The target is the DUF4440 domain-containing protein from Ktedonobacter racemifer DSM 44963.

Target sequence: MHLDQPVQREILLVQEQFWKALKTRDASLLATILAPTFVGRSPGEPDQTRGEFITILTAFPISISEIAGEAIEVHVFGEVAVLTGVQVAQLHLPEGRVRSSRVMLSNVFRQEDLSWRMVLSHSFEIVQDL

Starting minibinder sequence: FFFSLLNALLRFIFELYSDKDSEKADKVFDEVEEYLDRVENGGDDGDEDDDLIRRLVRRMKDLLRYFRRRLREREEEEEEEEQ

Predicted complex (target, then binder):
């Protein structure tokens, strides 16, 4: 049964709002997307709370000109959904340096009332030598 | 995710020093240091986990200052030898 198509679309819309918030440095939008119990997790770093995640990412001296997903899959398990895939972005560092970024994502969402909120973002950068 | 972005900035700084573009390297370094100061001082008041991130940021600032000093000293030594 493919009864999960509307939920999958809803999760993808939330993920798109997350990327919009990173691109526009919109802390209020991030605060509506991330659950109060949110954990940001990456290899080799301390876990980040919702407040820390918002502060770190909206104040970073790196601008994002484009950000999107590749090979995004959404798996729905009742009131929990897992989004996996690759986040691809164009990063603008200070003094004119532009760099591509590829990040593997495993984001977990939980349905709270009538909305979906991100409760975990597990991510790591993909280093590619071509 | 935080260390991934920070590492991108650090690599850029070291590339600029390696290319002997020390003025641009110093500018990027100053922007990164100001950012780390804001993260250290301007995050939400939190529980004990916030202290861990704040300590890591402080240590990263100390390491950045140390490496900047060492790289500038080597560049100055090379210029004196070339005279």
């Amino acid at each position: 049964m493919h009864l999960d198509q509307p939920v999958q679309r809803e999760i993808l819309l939330v993920q798109e709002q997350f990327w919009k918030a990173l691109k526009t440095r919109d802390a209020s939008l991030l605060a509506t997307i991330l659950a109060p119990t949110f954990v940001g997790r990456s290899p080799g770093e301390p876990d980040q709370t919702r407040g820390e995640f918002i502060t770190i990412l909206t104040a970073f001296p790196i601008s994002i000109s484009e950000i999107a997903g590749e090979a995004i899959e959404v798996h729905v398990f009742g009131e929990v959904a897992v989004l996996t895939g690759v986040q691809v972005a164009q990063l603008h560092l200070p003094e004119g340096r532009v760099r591509s970024s590829r990040v593997m994502l495993s984001n977990v969402f939980r349905q709270e009332d009538l909305s979906w909120r991100m409760v975990l973002s597990h991510s790591f950068e993909i280093v590619q030598d071509l | 995710f935080f260390f991934s972005l920070l590492n991108a900035l650090l690599r850029f700084i070291f590339e600029l020093y390696s290319d002997k573009d020390s003025e641009k390297a110093d500018k990027v370094f100053d922007e990164v240091e100001e950012y780390l100061d804001r993260v250290e001082n301007g995050g939400d008041d939190g529980d004990e986990d916030d202290d861990l991130i704040r300590r890591l940021v402080r240590r990263m600032k100390d390491l950045l200052r140390y490496f900047r000093r060492r790289l500038r000293e080597r560049e100055e030594e090379e210029e004196e030898e070339e005279q």

All structures and binding effects described here come from computation, not measurement.

## Step 1: Y35S, L52R, M60K

With Y35S, L52R and M60K, the binder is predicted to bind more tightly than the starting design, and all three carry forward. In the binder's second helix, S35 trades tyrosine's broad packing and hydrogen bond to the target's I56 backbone for a hydrogen bond to the A59 backbone, still touching F60. In the third helix, R52 leaves the target's P46 to form a salt bridge with its E52, while K60 has no steady contact. The substitutions came together, so none can take sole credit.

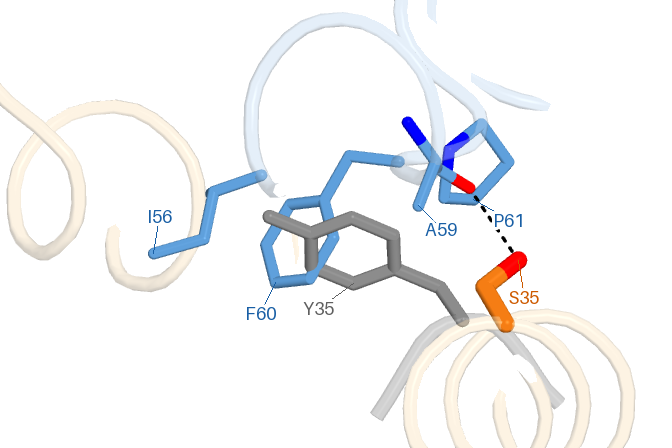
Y35S beside target I56, A59, F60 and P61, with the old side chain gray, the new one orange and target residues blue. Here and below, any dashes link polar atoms that lie close in one sampled model; the text follows the consensus of the predictions, so the two can differ.

## Step 2: L5F, A8I

L5F and A8I, both in the first helix, seem to help predicted binding and are kept. The binder's F5 retains leucine's contacts with target F60 and I62 and also reaches L57. Where alanine only grazed the target, I8 rests against its I62, L93 and E125. Larger hydrophobic side chains probably fill this mostly nonpolar surface better.

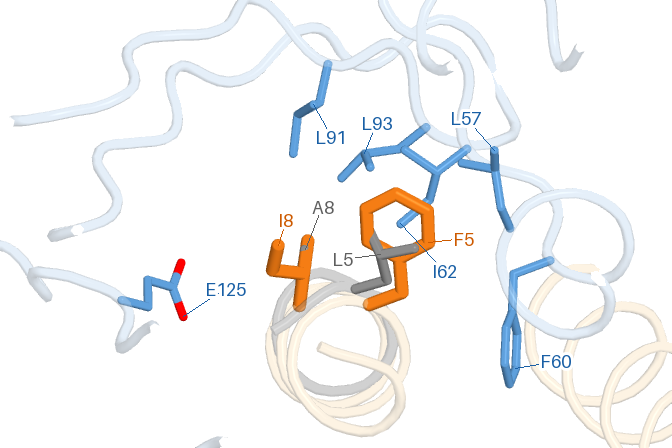
L5F and A8I with target L57, F60, I62, L91, L93 and E125.

## Step 3: F2A

Under F2A, the modelled interface becomes weaker, so F2 stays. This phenylalanine at the start of the first helix lies against target Q48, I56 and F60, whereas alanine makes no lasting contact. A methyl group is probably too little to cover that patch.

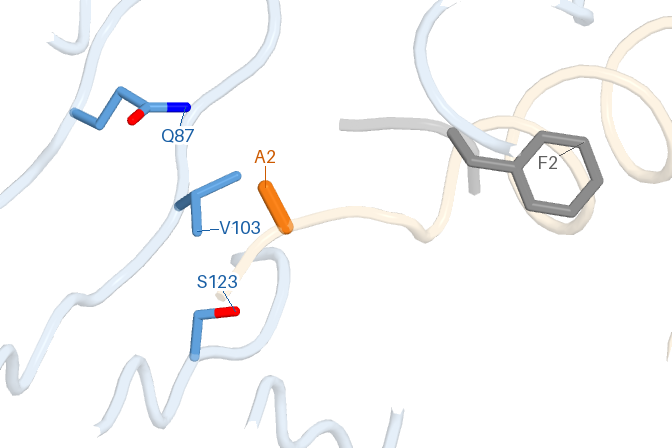
F2A, with the old binder laid onto the new pose and target Q87, V103 and S123 drawn.

## Step 4: L9T

In the L9T variant, predicted recognition of the target is far poorer than in the best design so far. The binder's L9 sits among target F60, P61, I62 and P94, and with threonine no reliable bound arrangement emerges. A shorter, partly polar side chain likely suits this hydrophobic site badly. Leucine remains.

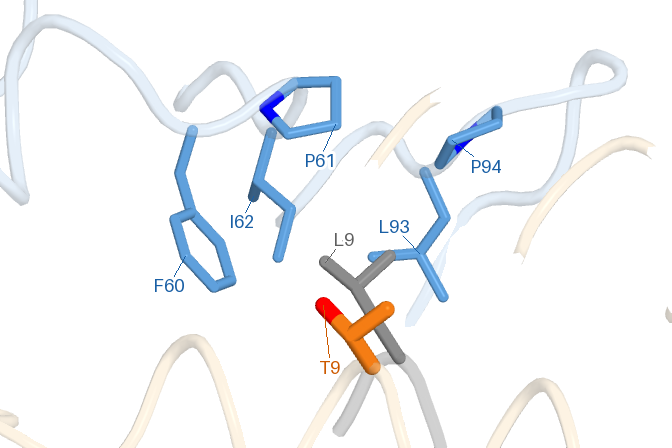
L9T with target F60, P61, I62, L93 and P94.

## Step 5: F2P

Our model suggests that F2P enhances recognition of the target, and it is adopted. Proline keeps phenylalanine's contacts with target Q48 and I56, gives up F60 and adds F53 and L57. The binder's neighboring F3 now covers I56 and F60. Size alone is therefore not the requirement: a compact nonpolar ring, well tolerated at the start of a helix, may simply fit better.

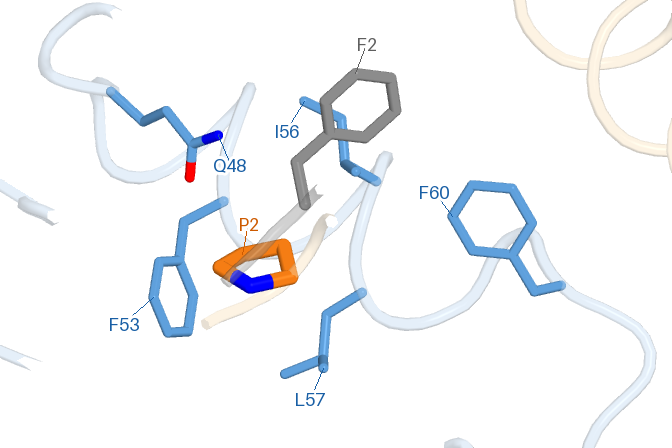
F2P with target Q48, F53, I56, L57 and F60.

## Step 6: P2S, K24N

With P2S and K24N, the binder is expected to bind far more loosely, and both are dropped. Of proline's four target partners, serine keeps only I56. In the second helix, N24 hardly reaches target E95, which lysine lay against. Losing nonpolar bulk at position 2 fits the alanine result, though K24N may contribute.

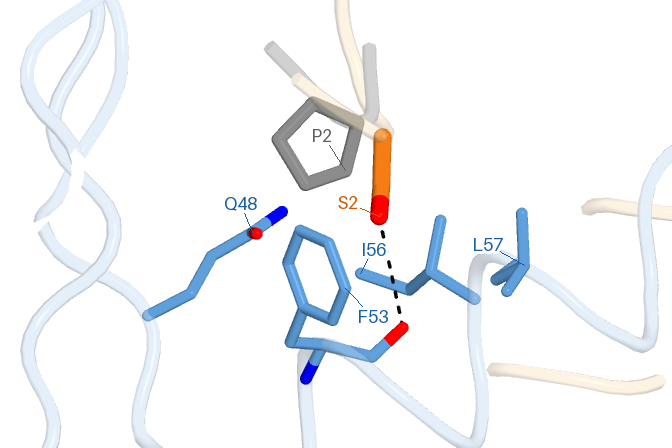
P2S with target Q48, F53, I56 and L57.

## Step 7: R11T

R11T seems to matter little for predicted binding, and arginine stays. The binder's R11, in the first helix, forms a salt bridge with target E125, while threonine only brushes R99. That bridge may be dispensable, or shifted contacts at the binder's F1 and F3 may compensate.

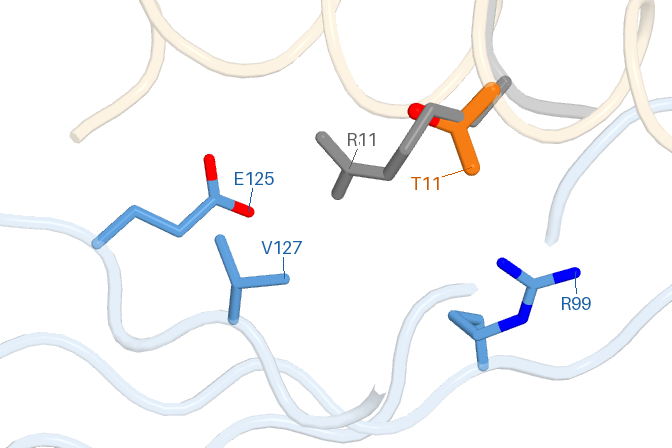
R11T with target R99, E125 and V127.

## Step 8: F3G, K27R

Under F3G and K27R, the computed interface becomes stronger, and both join the best design so far. Glycine surrenders F3's packing against target E45, I56 and F60, while R27 in the second helix preserves lysine's salt bridge with target E95. These local contacts do not explain the gain. Removing the ring may let the binder settle differently, since its F1 now reaches target I64, its E31 reaches P61 and its V32 reaches F60.

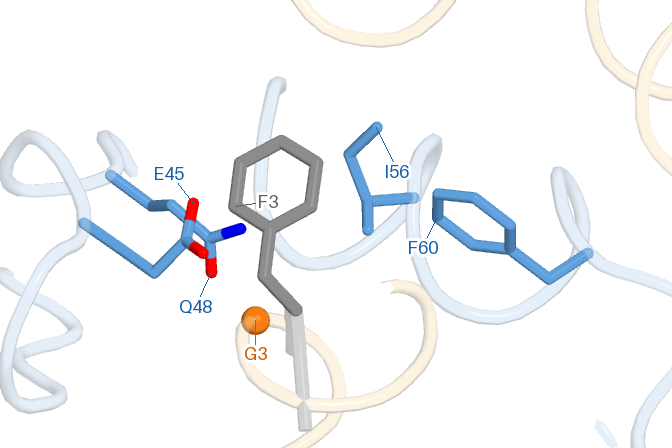
F3G with target E45, Q48, I56 and F60.

## Step 9: K24A, R59Y

In the variant with K24A and R59Y, modelled recognition is poorer, so neither is retained. A24 still touches target E95 but lacks lysine's complementary charge. In the third helix, R59 only skimmed target P46, and tyrosine finds no stable partner. The bridge from binder E15 to target R97 also disappears, leaving the cause uncertain.

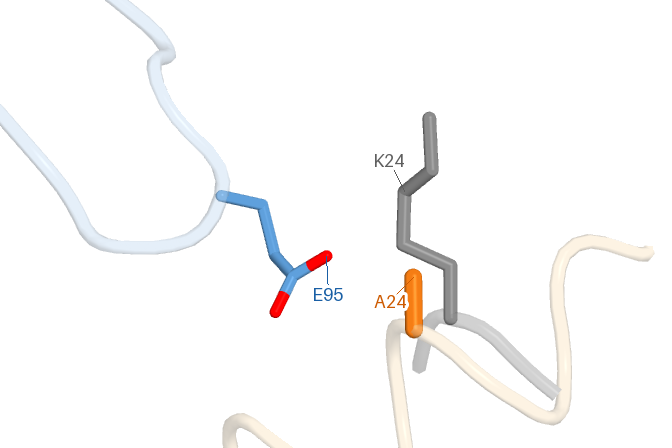
K24A beside target E95.

## Step 10: R27E, I53L

Our model suggests that R27E with I53L hinders recognition, and the pair is discarded. E27 replaces a salt bridge to target E95 with a nearby like charge. In the third helix, L53 keeps isoleucine's contact with target T55 and adds E52. Charge repulsion is the more plausible cause, although neither substitution is tested alone.

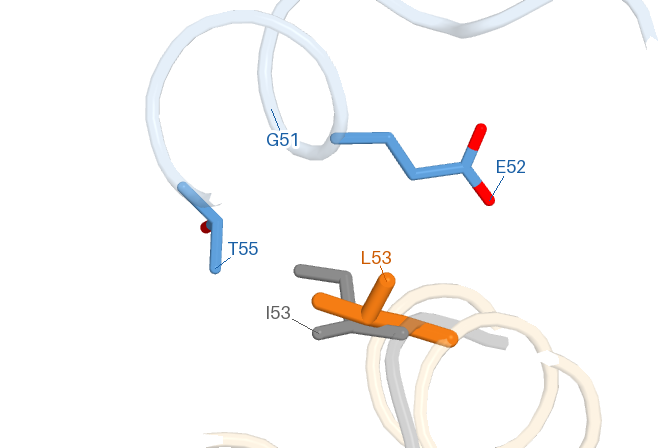
I53L with target G51, E52 and T55.

## Step 11: L9H, I53D

With L9H and I53D, predicted binding is much looser than in the best design so far, which stands. H9 hydrogen-bonds to the target's P61 backbone but loses leucine's contact with F60. D53 leaves target T55 and hydrogen-bonds to T49, bringing a negative charge near the target's E52. The new hydrogen bonds apparently cannot offset poorer hydrophobic packing, repulsion or both.

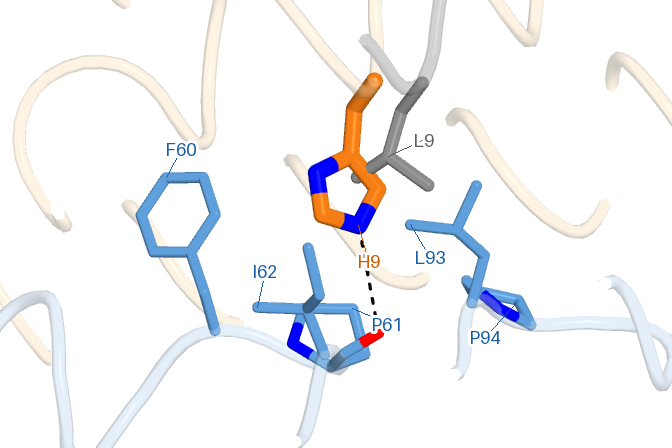
L9H with target F60, P61, I62, L93 and P94.

## Step 12: F5Y, R52S

Together, F5Y and R52S seem to leave predicted binding about the same, and they are not carried forward. Y5 keeps phenylalanine's contacts with target F60 and I62 and adds L57. The binder's R52 by now only grazes the target's E52, and serine hydrogen-bonds to it instead. Both positions appear to have some latitude, though opposing effects could cancel.

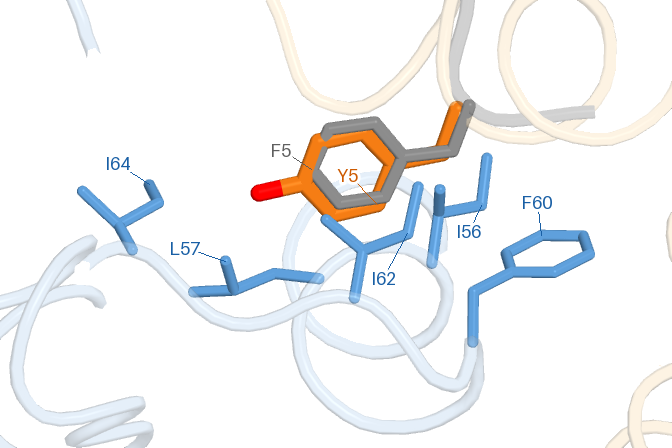
F5Y with target I56, L57, F60, I62 and I64.

## Step 13: F1L, F12N

Under F1L and F12N, the interface is predicted to weaken, so both phenylalanines stay. The binder's N-terminal F1 nestles against target L22, I64 and V103, with a backbone hydrogen bond to S123, while leucine makes only glancing contacts. In the first helix, N12 keeps target L93 and R97 but loses P94. Either ring may provide coverage that its smaller replacement cannot.

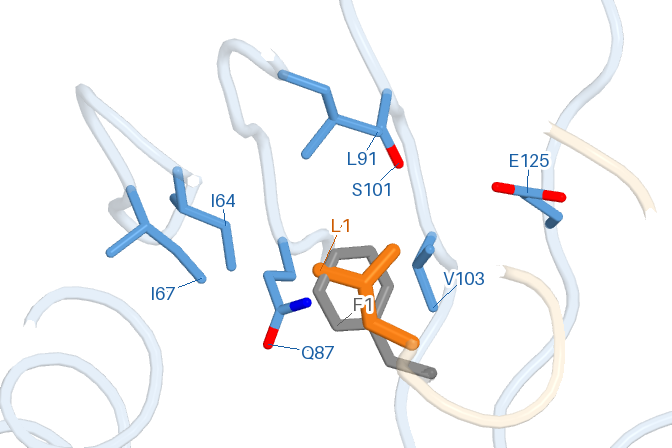
F1L with target I64, I67, Q87, L91, S101, V103 and E125.

## Step 14: F1M, V28A, I53K

In the variant with F1M, V28A and I53K, computed recognition is far poorer, and all three are rejected. M1 touches target I64 and L91 but loses L22, V103 and the S123 hydrogen bond. A28 still meets target P94, while K53 gives up T55 and scarcely reaches target E52. The result again hints that position 1 prefers a ring, but the other substitutions could share the blame.

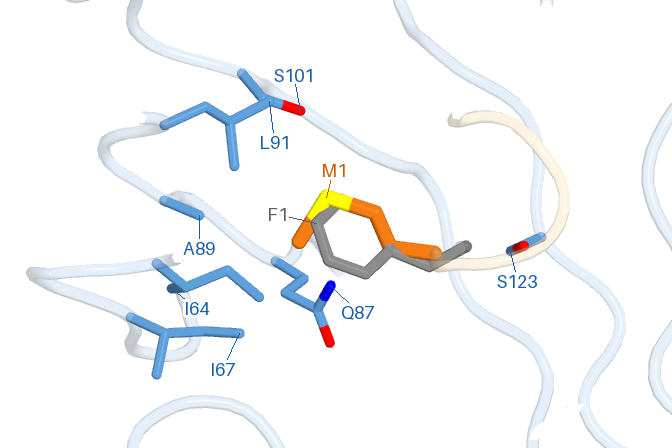
F1M with target I64, I67, Q87, A89, L91, S101 and S123.

## Step 15: G3A, N7S, L9D

Our model suggests that G3A, N7S and L9D together severely hinder recognition, and none is kept. No trustworthy complex emerges, so the new contacts are unknown. The binder's G3 and N7 had only marginal contacts, around target E45, whereas L9 occupied the hydrophobic site at target F60, P61, I62 and P94. Putting a charge there is the likeliest problem, consistent with the threonine and histidine variants.

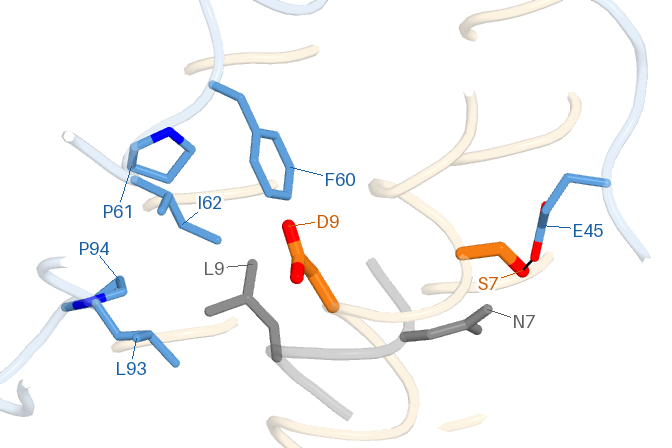
L9D and N7S with target E45, F60, P61, I62, L93 and P94.

## Step 16: V39T, L56I, L63R

With V39T, L56I and L63R, the binder is expected to bind more tightly, and all three are kept. In the second helix, T39 touches target A59 as valine did. In the third, the binder's position 56 moves its contact from the target's I56 to its E52. R63 forms a salt bridge with target E45, where leucine had no steady partner. That charge pair is a plausible contributor, though it is not isolated.

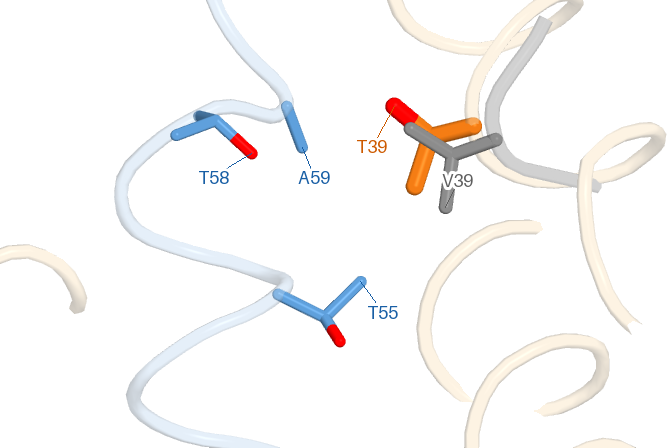
V39T with target T55, T58 and A59.

## Step 17: S4N

S4N seems to make no real difference to predicted binding, so serine remains. The binder's S4, in the first helix, rests against target E125, which asparagine only brushes. This contact may count for little, or new contacts at the binder's F1 may make up for it.

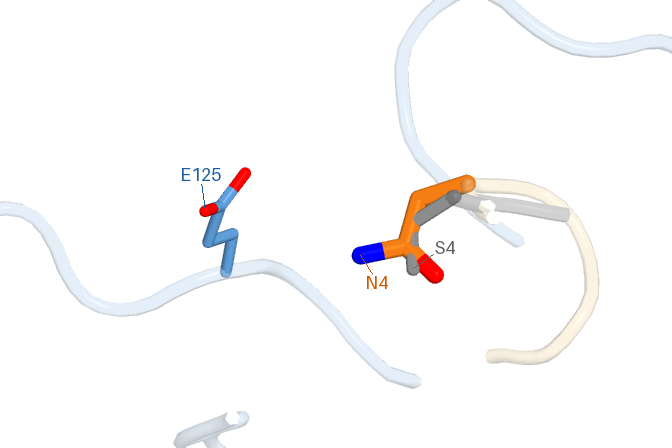
S4N beside target E125.

## What this target wants

The best design overall comes from step 16 and is predicted to bind far better than the start. It carries F2P, F3G, L5F, A8I, K27R, Y35S, V39T, L52R, L56I, M60K and L63R.

Final sequence: FPGSFLNILLRFIFELYSDKDSEKADRVFDEVEESLDRTENGGDDGDEDDDRIRRIVRRKKDRLRYFRRRLREREEEEEEEEQ

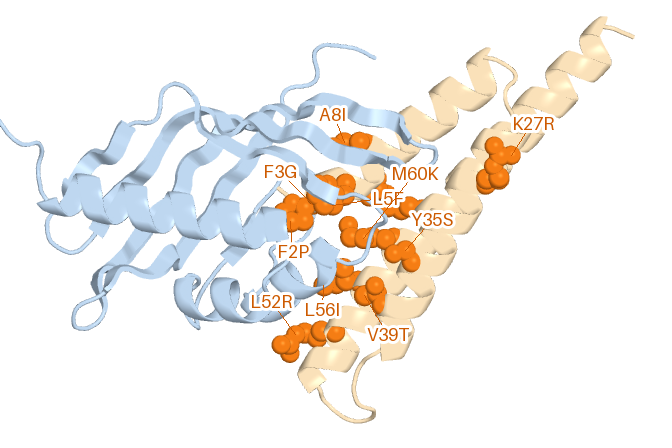
The whole final complex, with the target pale blue, the binder pale orange and side chains that differ from the start as orange spheres.

The predictions favor a hydrophobic face along the binder's N-terminus and first helix. The clearest preferences, each tested alone, are leucine at position 9, against target F60, P61, I62 and P94, and proline at position 2, against target F53, I56 and L57. Combined substitutions also support phenylalanine at 1 and 12, an aromatic ring at 5, isoleucine at 8 and tiny glycine at 3.

Around this core, the favored design meets target acids with positive charges: R27 with E95, R52 with E52, and K60 and R63 with E45. Not every such pairing appears essential, since positions 11 and 52 tolerate small polar residues.

The predictions argue against polar or charged side chains at 9 and alanine or serine at 2. More tentatively, they disfavor replacing the ring at 1, removing lysine at 24, and placing acids at 27 or 53, near the target's E95 and E52.